User: How does an antibody grip a surface where charged side chains lie among exposed aromatic and aliphatic ones? My target is a DUF469 domain-containing protein from Pseudomonadota, and my binder is an Fv.

Target: MAKNRSRRLRKKMHIDEFQELGFSVAWRFPEGTSEEQVDKTVDDFINDVIEPNKLAFDGSGYLAWEGLICMQEIGKCTEEHQAIVRKWLEEHKLEEVRTSELFDVWWD

Starting Fv: VH: QVQLVQSGAEVKKPGASVKVSCKASGYNLFRYYIHWVRQAPGQGLEWMGYISPILGLIKYNEKFKGKATMTSDTSASTAYMELSSLRSDDTAVYYCARTKSFMHVFDYWGQGTTVTVSS VL: DIVMTQSPSTLSASVGDRVTITCKASQSIWSALAWYQQKPGKAPKLLISDASTLQSGVPSRFSGSGSGTEFTLTISSLQPDDFATYFCQQFLQEPITFGQGTKLEIK

Co-folded model of the target and the binder:
């Protein structure tokens, strides 16, 4: 059984007006993917991609997922981060993988 | 406060087209999805598709491909939906509604735009 | 497409009654279900997300439960403001689909 589930790697708070660049990511699990497999894949994503690259991820979903990626510390995500994220998700057979352009995560 | 305000009612003849607008205020249109949902007289709700400014993505329910065209103008905080080649069975109330992600709940809705197609 | 089937189609009740509306999905949707209230001439209003999460500003007499294929919306003590049509919505997969609605009428 699944609620709208979220995985959040705690980000150190950006306390002032320093610019911080991040991006959104979206993907789908194939139809028929079990709740257990969804959980495992997201955990693997965090352990294989997010944590080793000093990123933070705040996302949620059931079969269709979307989240925000930014740096763990104050800083700017790069195009290389976007490429690494897309590559991992595609290699794990996730569908409709998309990343946004980089944007200021405090930009309202 | 979050608000979605749609353009006014339209009466059209078969074969015509109509463009409905949905102006957002109280939030950044760039970061949210705008969906279109229709409700034919006395009937339930049908999802038509969404537009995502942040991902540069437009997705249509297959039923409405070729009928509906969705666009947005982020600088004007406005989403649009155009219906082409109108038929009498296109008569409905058309709502815009937003979600935080492409598969989610609709937390705010426009007031609806009634489109009536009659000969 | 995932078909959402509500019951009953129409429900007559009095102020103070406890009412229950059900929604069945044609396949498991986990907890990816929302409930909406719609009054005549108005847009739907979100009441419940993720099967059981009450939206801010919605009275606590509303509650949702269920998972998988069967879900319920309960109003514990019906108020005059609650007479409306109620829809469920699945958002597990595309296309997003709604139940056909349940009209709650004053008896």
């Amino acid at each position: 059984m699944a609620k709208n589930r979220s995985r959040r790697l705690r980000k150190k708070m950006h306390i002032d007006e320093f610019q911080e660049l991040g991006f959104s990511v979206a993907w789908r699990f194939p139809e028929g993917t079990s709740e257990e497999q969804v959980d495992k894949t997201v955990d693997d994503f965090i352990n294989d991609v997010i944590e080793p690259n000093k990123l933070a991820f705040d996302g949620s979903g059931y079969l269709a997922w979307e989240g925000l990626i930014c740096m763990q510390e104050i800083g700017k995500c790069t195009e290389e981060h976007q490429a690494i994220v897309r590559k991992w998700l595609e290699e794990h057979k996730l569908e409709e993988v998309r990343t946004s352009e980089l944007f200021d995560v405090w930009w309202d | 406060q979050v608000q979605l305000v749609q353009s006014g009612a339209e009466v059209k003849k078969p074969g015509a087209s109509v463009k409905v607008s949905c102006k957002a205020s109280g939030y950044n249109l760039f970061r949210y999805y705008i969906h279109w949902v229709r409700q034919a007289p006395g009937q339930g709700l049908e999802w038509m598709g969404y537009i995502s400014p942040i991902l540069g993505l437009i997705k249509y329910n297959e039923k409405f491909k070729g009928k509906a065209t969705m666009t947005s103008d982020t600088s004007a905080s406005t989403a649009y939906m155009e219906l082409s080649s109108l038929r009498s069975d296109d008569t409905a109330v058309y709502y815009c509604a937003r979600t935080k992600s492409f598969m989610h709940v609709f937390d705010y809705w426009g007031q609806g735009t009634t489109v009536t197609v009659s000969s | 497409d995932i078909v959402m089937t509500q019951s009953p189609s129409t429900l007559s009740a009095s102020v103070g009654d406890r009412v229950t509306i059900t929604c069945k999905a044609s396949q498991s949707i986990w907890s990816a279900l929302a409930w909406y209230q719609q009054k005549p001439g108005k847009a739907p209003k979100l009441l419940i997300s993720d099967a059981s999460t009450l939206q801010s500003g919605v009275p606590s007499r509303f509650s949702g439960s269920g998972s998988g294929t069967e879900f319920t919306l309960t109003i514990s003590s019906l108020q005059p403001d609650d007479f409306a049509t109620y829809f469920c919505q699945q958002f597990l997969q595309e296309p997003i689909t709604f139940g056909q609605g349940t009209k709650l009428e004053i008896k």

Advisor: It has to cover nonpolar surface while finding partners for the polar groups it takes out of water. All structures and binding effects discussed here are computed predictions, not laboratory measurements. Numbering runs sequentially along each chain. Binder residues carry VH or VL, and unprefixed residues belong to the target. Each step starts from the parent, the best design so far.

User: What do the replacements VH N28R, VH L57I and VH F102P do?

Advisor: Computed binding goes up, making this the parent. In CDR-H1, VH R28 adds W107 to an existing D108 contact, while VH I57 in CDR-H2 settles against R98. Proline in CDR-H3 gives up most of the phenylalanine's contact with A26, R28, A64 and W65, but VH Y50 gains a hydrogen bond to target R28. No single replacement can take the credit.

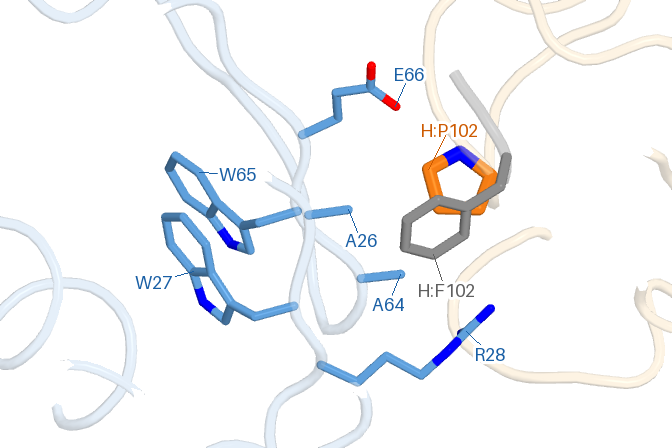
VH F102P near target A26, R28, A64 and W65, with the old side chain gray, the new one orange and target residues blue. Throughout, dashed lines are the polar contacts of just the one model drawn; the text goes by what most predictions agree on, which may be fewer bonds.

User: What about VH F30L, VH Y50E and VL D50A?

Advisor: This step ranks worse, so the parent stays. VH E50 turns the hydrogen bond with target R28 into a salt bridge. However, VH L30 loses the ring's contact with F103, and Y62 loses its hydrogen bonds to VL D50 and the VL S31 backbone. Those losses may outweigh the new charge pair.

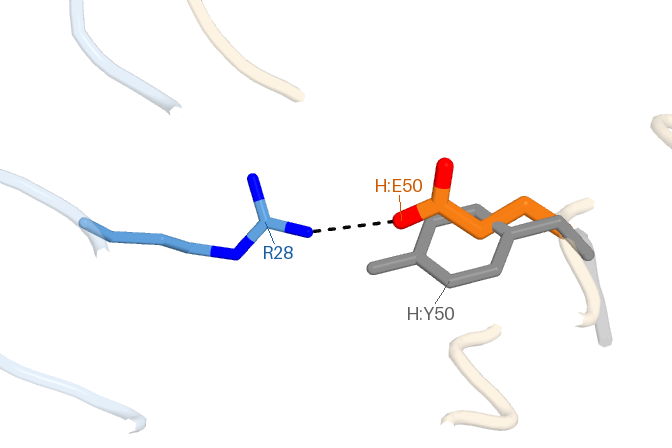
VH Y50E beside target R28.

User: And VH I54L with VL W30R and VL A32V?

Advisor: They are predicted to impair binding and are dropped. VL W30 in CDR-L1 lies across S34, E35, V38, Y62 and L63, whereas arginine keeps only E35. VH L54 and VL V32 preserve their positions' contacts, so losing the broad indole ring is the likeliest cause.

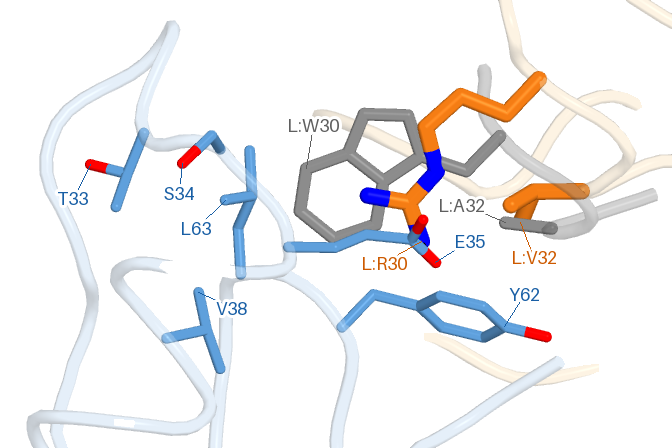
VL W30R and VL A32V near target E35, V38, Y62 and L63.

User: How do VH I54V, VL S31M and VL D50W fare?

Advisor: They rank far worse and are discarded. In the parent, VH I54 touches S100 and F103, and both VL residues hydrogen-bond to Y62. Larger side chains might crowd that tyrosine, but the variant cannot be placed reliably, leaving its contacts unknown.

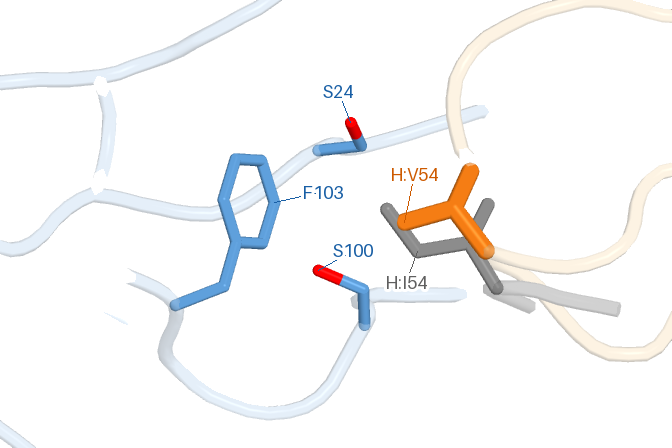
VH I54V with target S24, S100 and F103.

User: What happens with VL W30R, VL A32V and VL F91Y?

Advisor: Computed binding goes down, and the parent stands. VL V32 and VL Y91 still meet Y62. The arginine touches E35 and hydrogen-bonds to the T33 backbone, apparently a poor exchange for tryptophan's wide coverage. The VL S31 bond to Y62 also disappears.

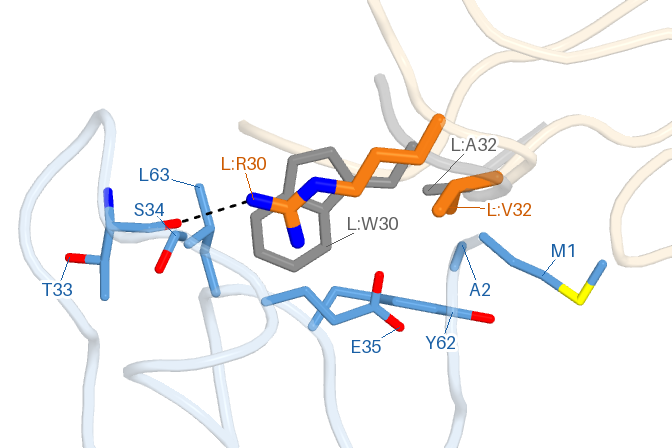
VL W30R and VL A32V beside target T33, E35 and Y62.

User: Suppose we take VH Y50R, VH S101D and VL A32S?

Advisor: Predicted binding falls steeply, with no dependable bound arrangement, so none is kept. Judging from the parent, repulsion is plausible: arginine replaces a partner of target R28, and aspartate arrives near E66. Serine also puts a polar group where alanine rests against Y62.

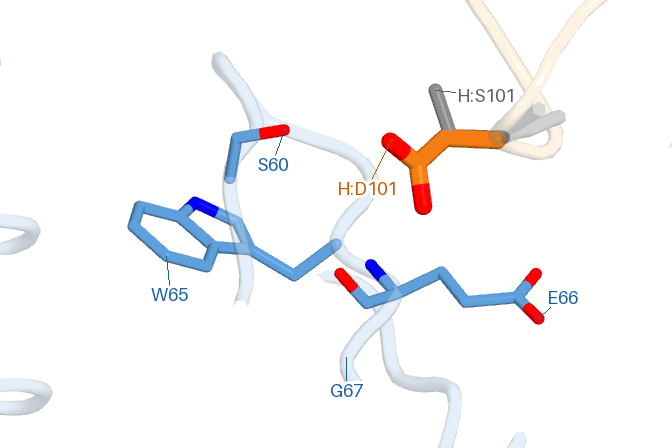
VH S101D, laid onto the parent's pose, near target S60, W65 and E66.

User: What of VH R28N, VL W30R and VL F91Y?

Advisor: The combination ranks worse and is set aside. VL R30 now forms a salt bridge with E35 and reaches Y62, but lacks the tryptophan's contacts with S34, V38 and L63. VH N28 only grazes W107 and D108, while VL Y91 stays against Y62. Either loss of contact could contribute.

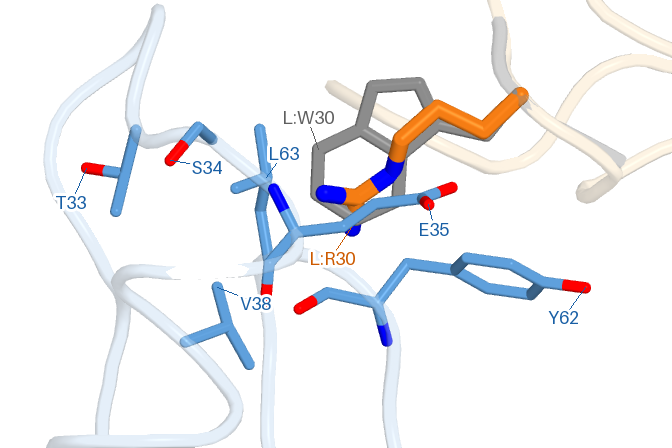
VL W30R among target S34, E35, V38, Y62 and L63.

User: How about VH G56M, VL L92G and VL E94H?

Advisor: Computed binding goes down sharply, leaving the parent in place. In CDR-L3, glycine removes the leucine side chain covering Y62 and L63, and histidine reduces the salt bridge with target R28 to a hydrogen bond. VH M56 loses glycine's backbone bond to R98. Weakening several anchors together probably explains the size of the drop.

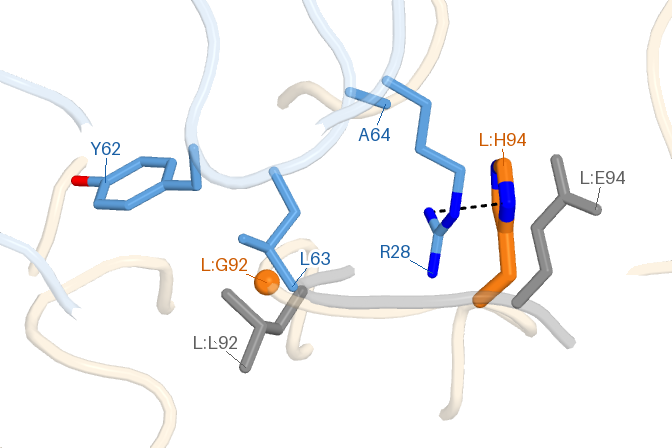
VL L92G and VL E94H near target R28, Y62 and L63.

User: And VH F30R, VH I54V and VL F91W?

Advisor: This step is predicted to impair binding and is not retained. VH R30 still meets F103, and VL W91 still meets Y62. The shorter VH V54 loses F103 and only skims S100, suggesting that reach matters there. The bond from VH R31 to the V105 backbone goes too.

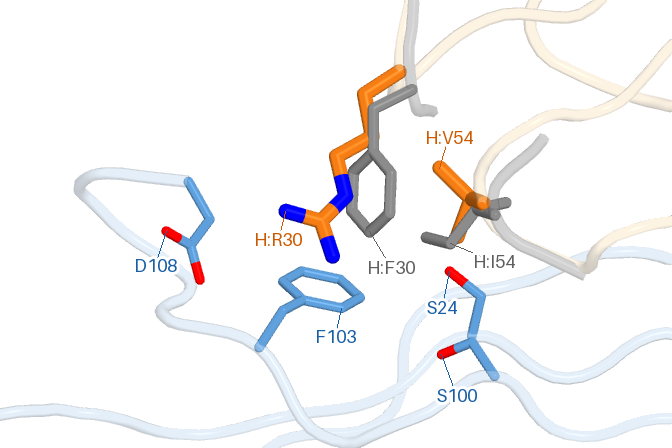
VH I54V and VH F30R with target S24, S100 and F103.

User: What comes of VH S52N, VH G56E and VH F106L?

Advisor: The design ranks better and becomes the parent. VH N52 just reaches E66, where serine makes no lasting contact. VH E56 keeps the backbone bond to R98, and VH position 106 stays off the target. Elsewhere, VH R31 trades its V105 bond for a salt bridge with D108. These modest shifts do not clearly explain the gain.

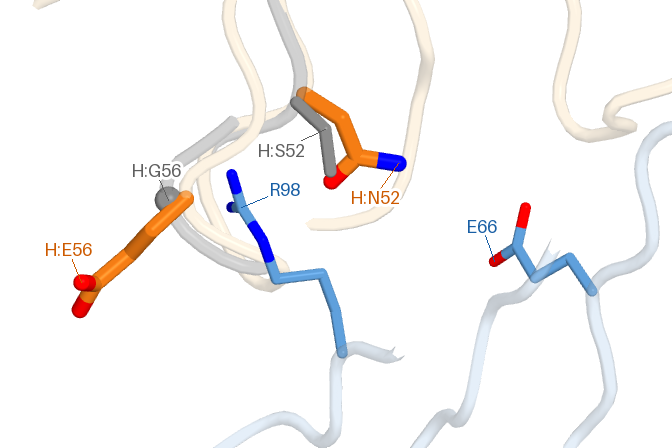
VH G56E and VH S52N near target E66 and R98.

User: What about VH Y33S, VH M103V and VL Q93Y?

Advisor: Together they are predicted to improve binding, and all enter the parent. The small VH S33 hydrogen-bonds to E66, which the parent's tyrosine only brushes. VH V103 meets A64 and E66 in place of methionine's S60, G61 and Y62. VL Y93 lies against E31 and L63, which glutamine scarcely reaches. Better polar pairing and added ring contact may both help.

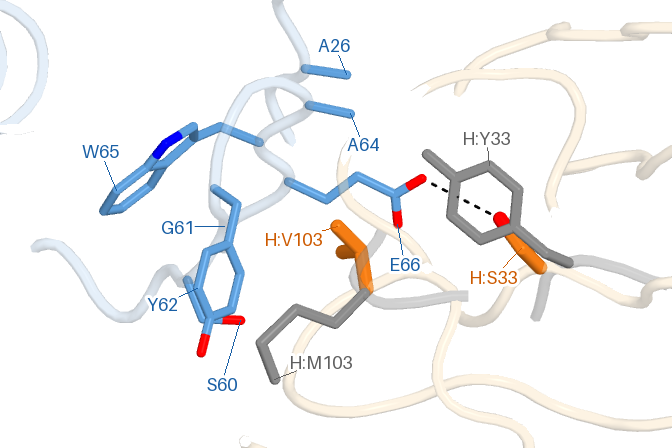
VH M103V and VH Y33S near target S60, Y62, A64 and E66.

User: How do VH R28H, VL A32R and VL D50I compare?

Advisor: They rank far worse and are rejected. VH H28 gains contact with D108, and VL R32 pairs with E35. Yet Y62 loses its bonds to VL positions 31 and 50, and VL W30 slips off V38 and Y62. A bulky arginine and an isoleucine unable to accept the hydrogen bond plausibly disrupt the pocket around this tyrosine.

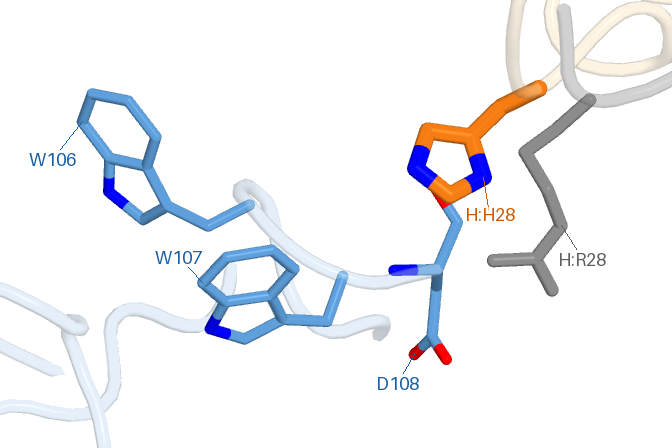
VH R28H beside target W106, W107 and D108.

User: And VH F30I, VH L55V and VL W30E?

Advisor: Computed binding goes far down, so the parent remains. No trustworthy complex emerges, and only the old contacts offer clues. VH F30 touches F103, and VH L55 nestles among S24 to A26, E66 and R98 to S100, a space valine may underfill. Glutamate at VL position 30 would remove the indole and bring negative charge near E35.

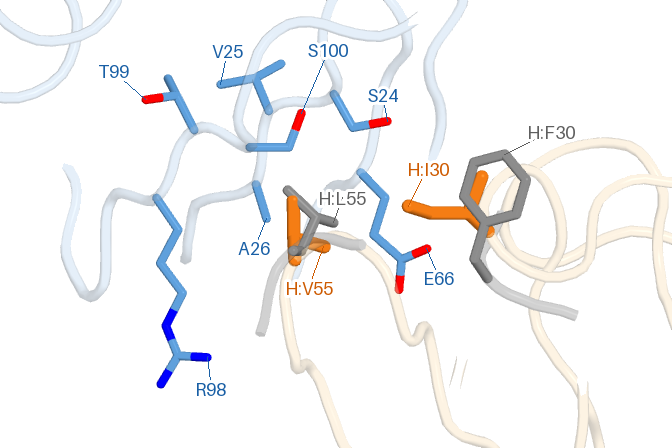
VH L55V and VH F30I with target S24, A26, E66, R98 and S100.

User: What do VH P102D, VL F91P and VL Y93W give?

Advisor: Predicted binding is about unchanged, and the parent is kept. VL P91 maintains contact with Y62, and VL W93 covers E31 and L63 as tyrosine does. VH D102 gives up proline's Y62 contact and lightly meets S60. The VL S31 bond to Y62 also goes, so it appears dispensable in this setting.

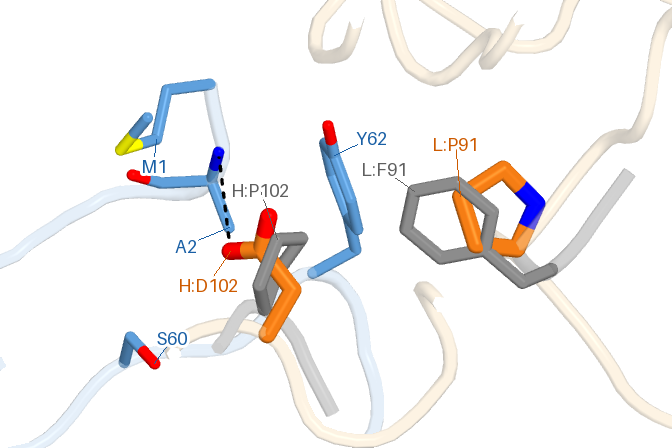
VH P102D and VL F91P near target S60 and Y62.

User: How about VH I54L, VL W30R and VL Y93V?

Advisor: These rank worse and are left behind. VH L54 retains S100 and F103, but VL R30 exchanges the tryptophan's contacts for a bond to the T33 backbone. VL V93 keeps only E31. Both VL replacements thus withdraw from L63, probably sacrificing nonpolar burial.

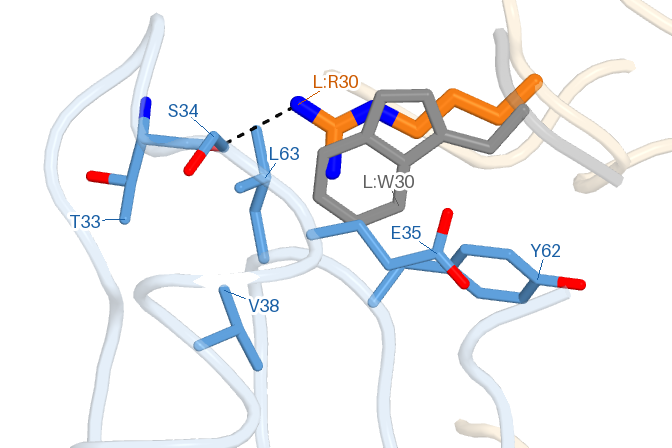
VL W30R near target T33, E35, Y62 and L63.

User: What if VH I54L and VL W30R come with VL S31D?

Advisor: Computed binding goes down, and the parent holds. VL D31 touches Y62 and still hydrogen-bonds to it, and VH L54 adds S24. Arginine, though, contacts only E35, and VH Y50 loses its bond to target R28. The missing tryptophan is again a likely cause, although it is never replaced alone.

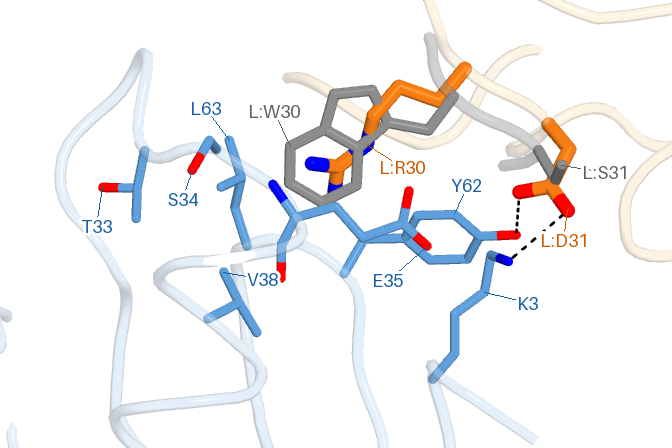
VL W30R and VL S31D beside target E35, V38 and Y62.

User: And VH F30D, VH I57L and VL Y93F?

Advisor: The set is predicted to impair binding and is not adopted. VH D30 loses F103, and VH L57 loosens the contact with R98. VL F93, lacking the hydroxyl, keeps L63 but not E31. Each replacement thins the interface, so the cost may be shared.

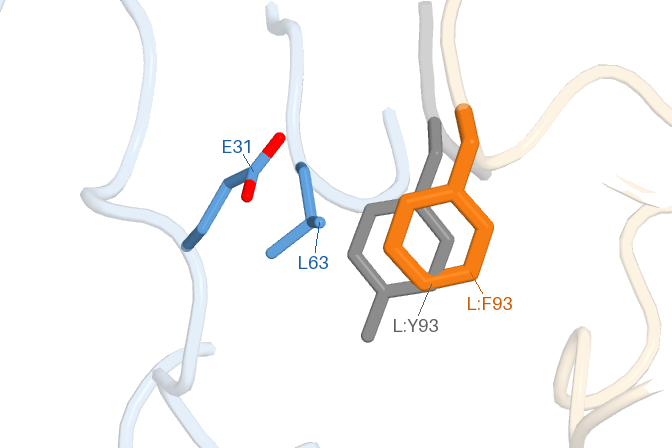
VL Y93F with target E31 and L63.

User: Which design is best overall?

Advisor: The parent formed in step eleven, which ranks far better than the start and has a confidently predicted interface. Its VH carries N28R, Y33S, S52N, G56E, L57I, F102P, M103V and F106L, and its VL carries Q93Y.

Final Fv: VH: QVQLVQSGAEVKKPGASVKVSCKASGYRLFRYSIHWVRQAPGQGLEWMGYINPILEIIKYNEKFKGKATMTSDTSASTAYMELSSLRSDDTAVYYCARTKSPVHVLDYWGQGTTVTVSS VL: DIVMTQSPSTLSASVGDRVTITCKASQSIWSALAWYQQKPGKAPKLLISDASTLQSGVPSRFSGSGSGTEFTLTISSLQPDDFATYFCQQFLYEPITFGQGTKLEIK

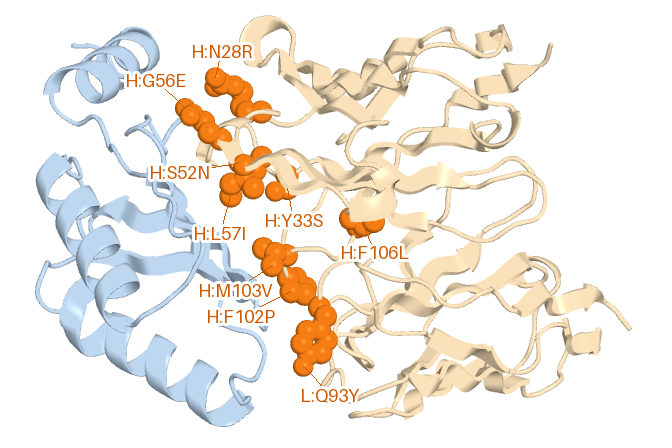
The whole final complex, with the target pale blue, the binder pale orange and side chains that differ from the start as orange spheres.

User: So what does this target want from a binder?

Advisor: Because the replacements come in groups, individual preferences are inferences. The predictions favor enclosing Y62 and L63 with a broad aromatic at VL W30, a small residue at VL A32, a hydrogen-bond acceptor at VL D50 and nonpolar side chains at VL F91 and VL L92. Tyrosine, or perhaps tryptophan, suits VL position 93.

Across the target's strands and the F103 loop, they favor hydrophobic contact from VH F30, VH I54, VH L55 and VH I57. Charged target residues do best with partners: VH Y50 and VL E94 for R28, and the small neutral donors VH S33 and VH N52 for E66.

They disfavor trading VL W30 for a charged residue, even one that forms a salt bridge, as well as crowding Y62, shortening well-fitted aliphatic side chains and adding like charges beside target R28, E35 or E66.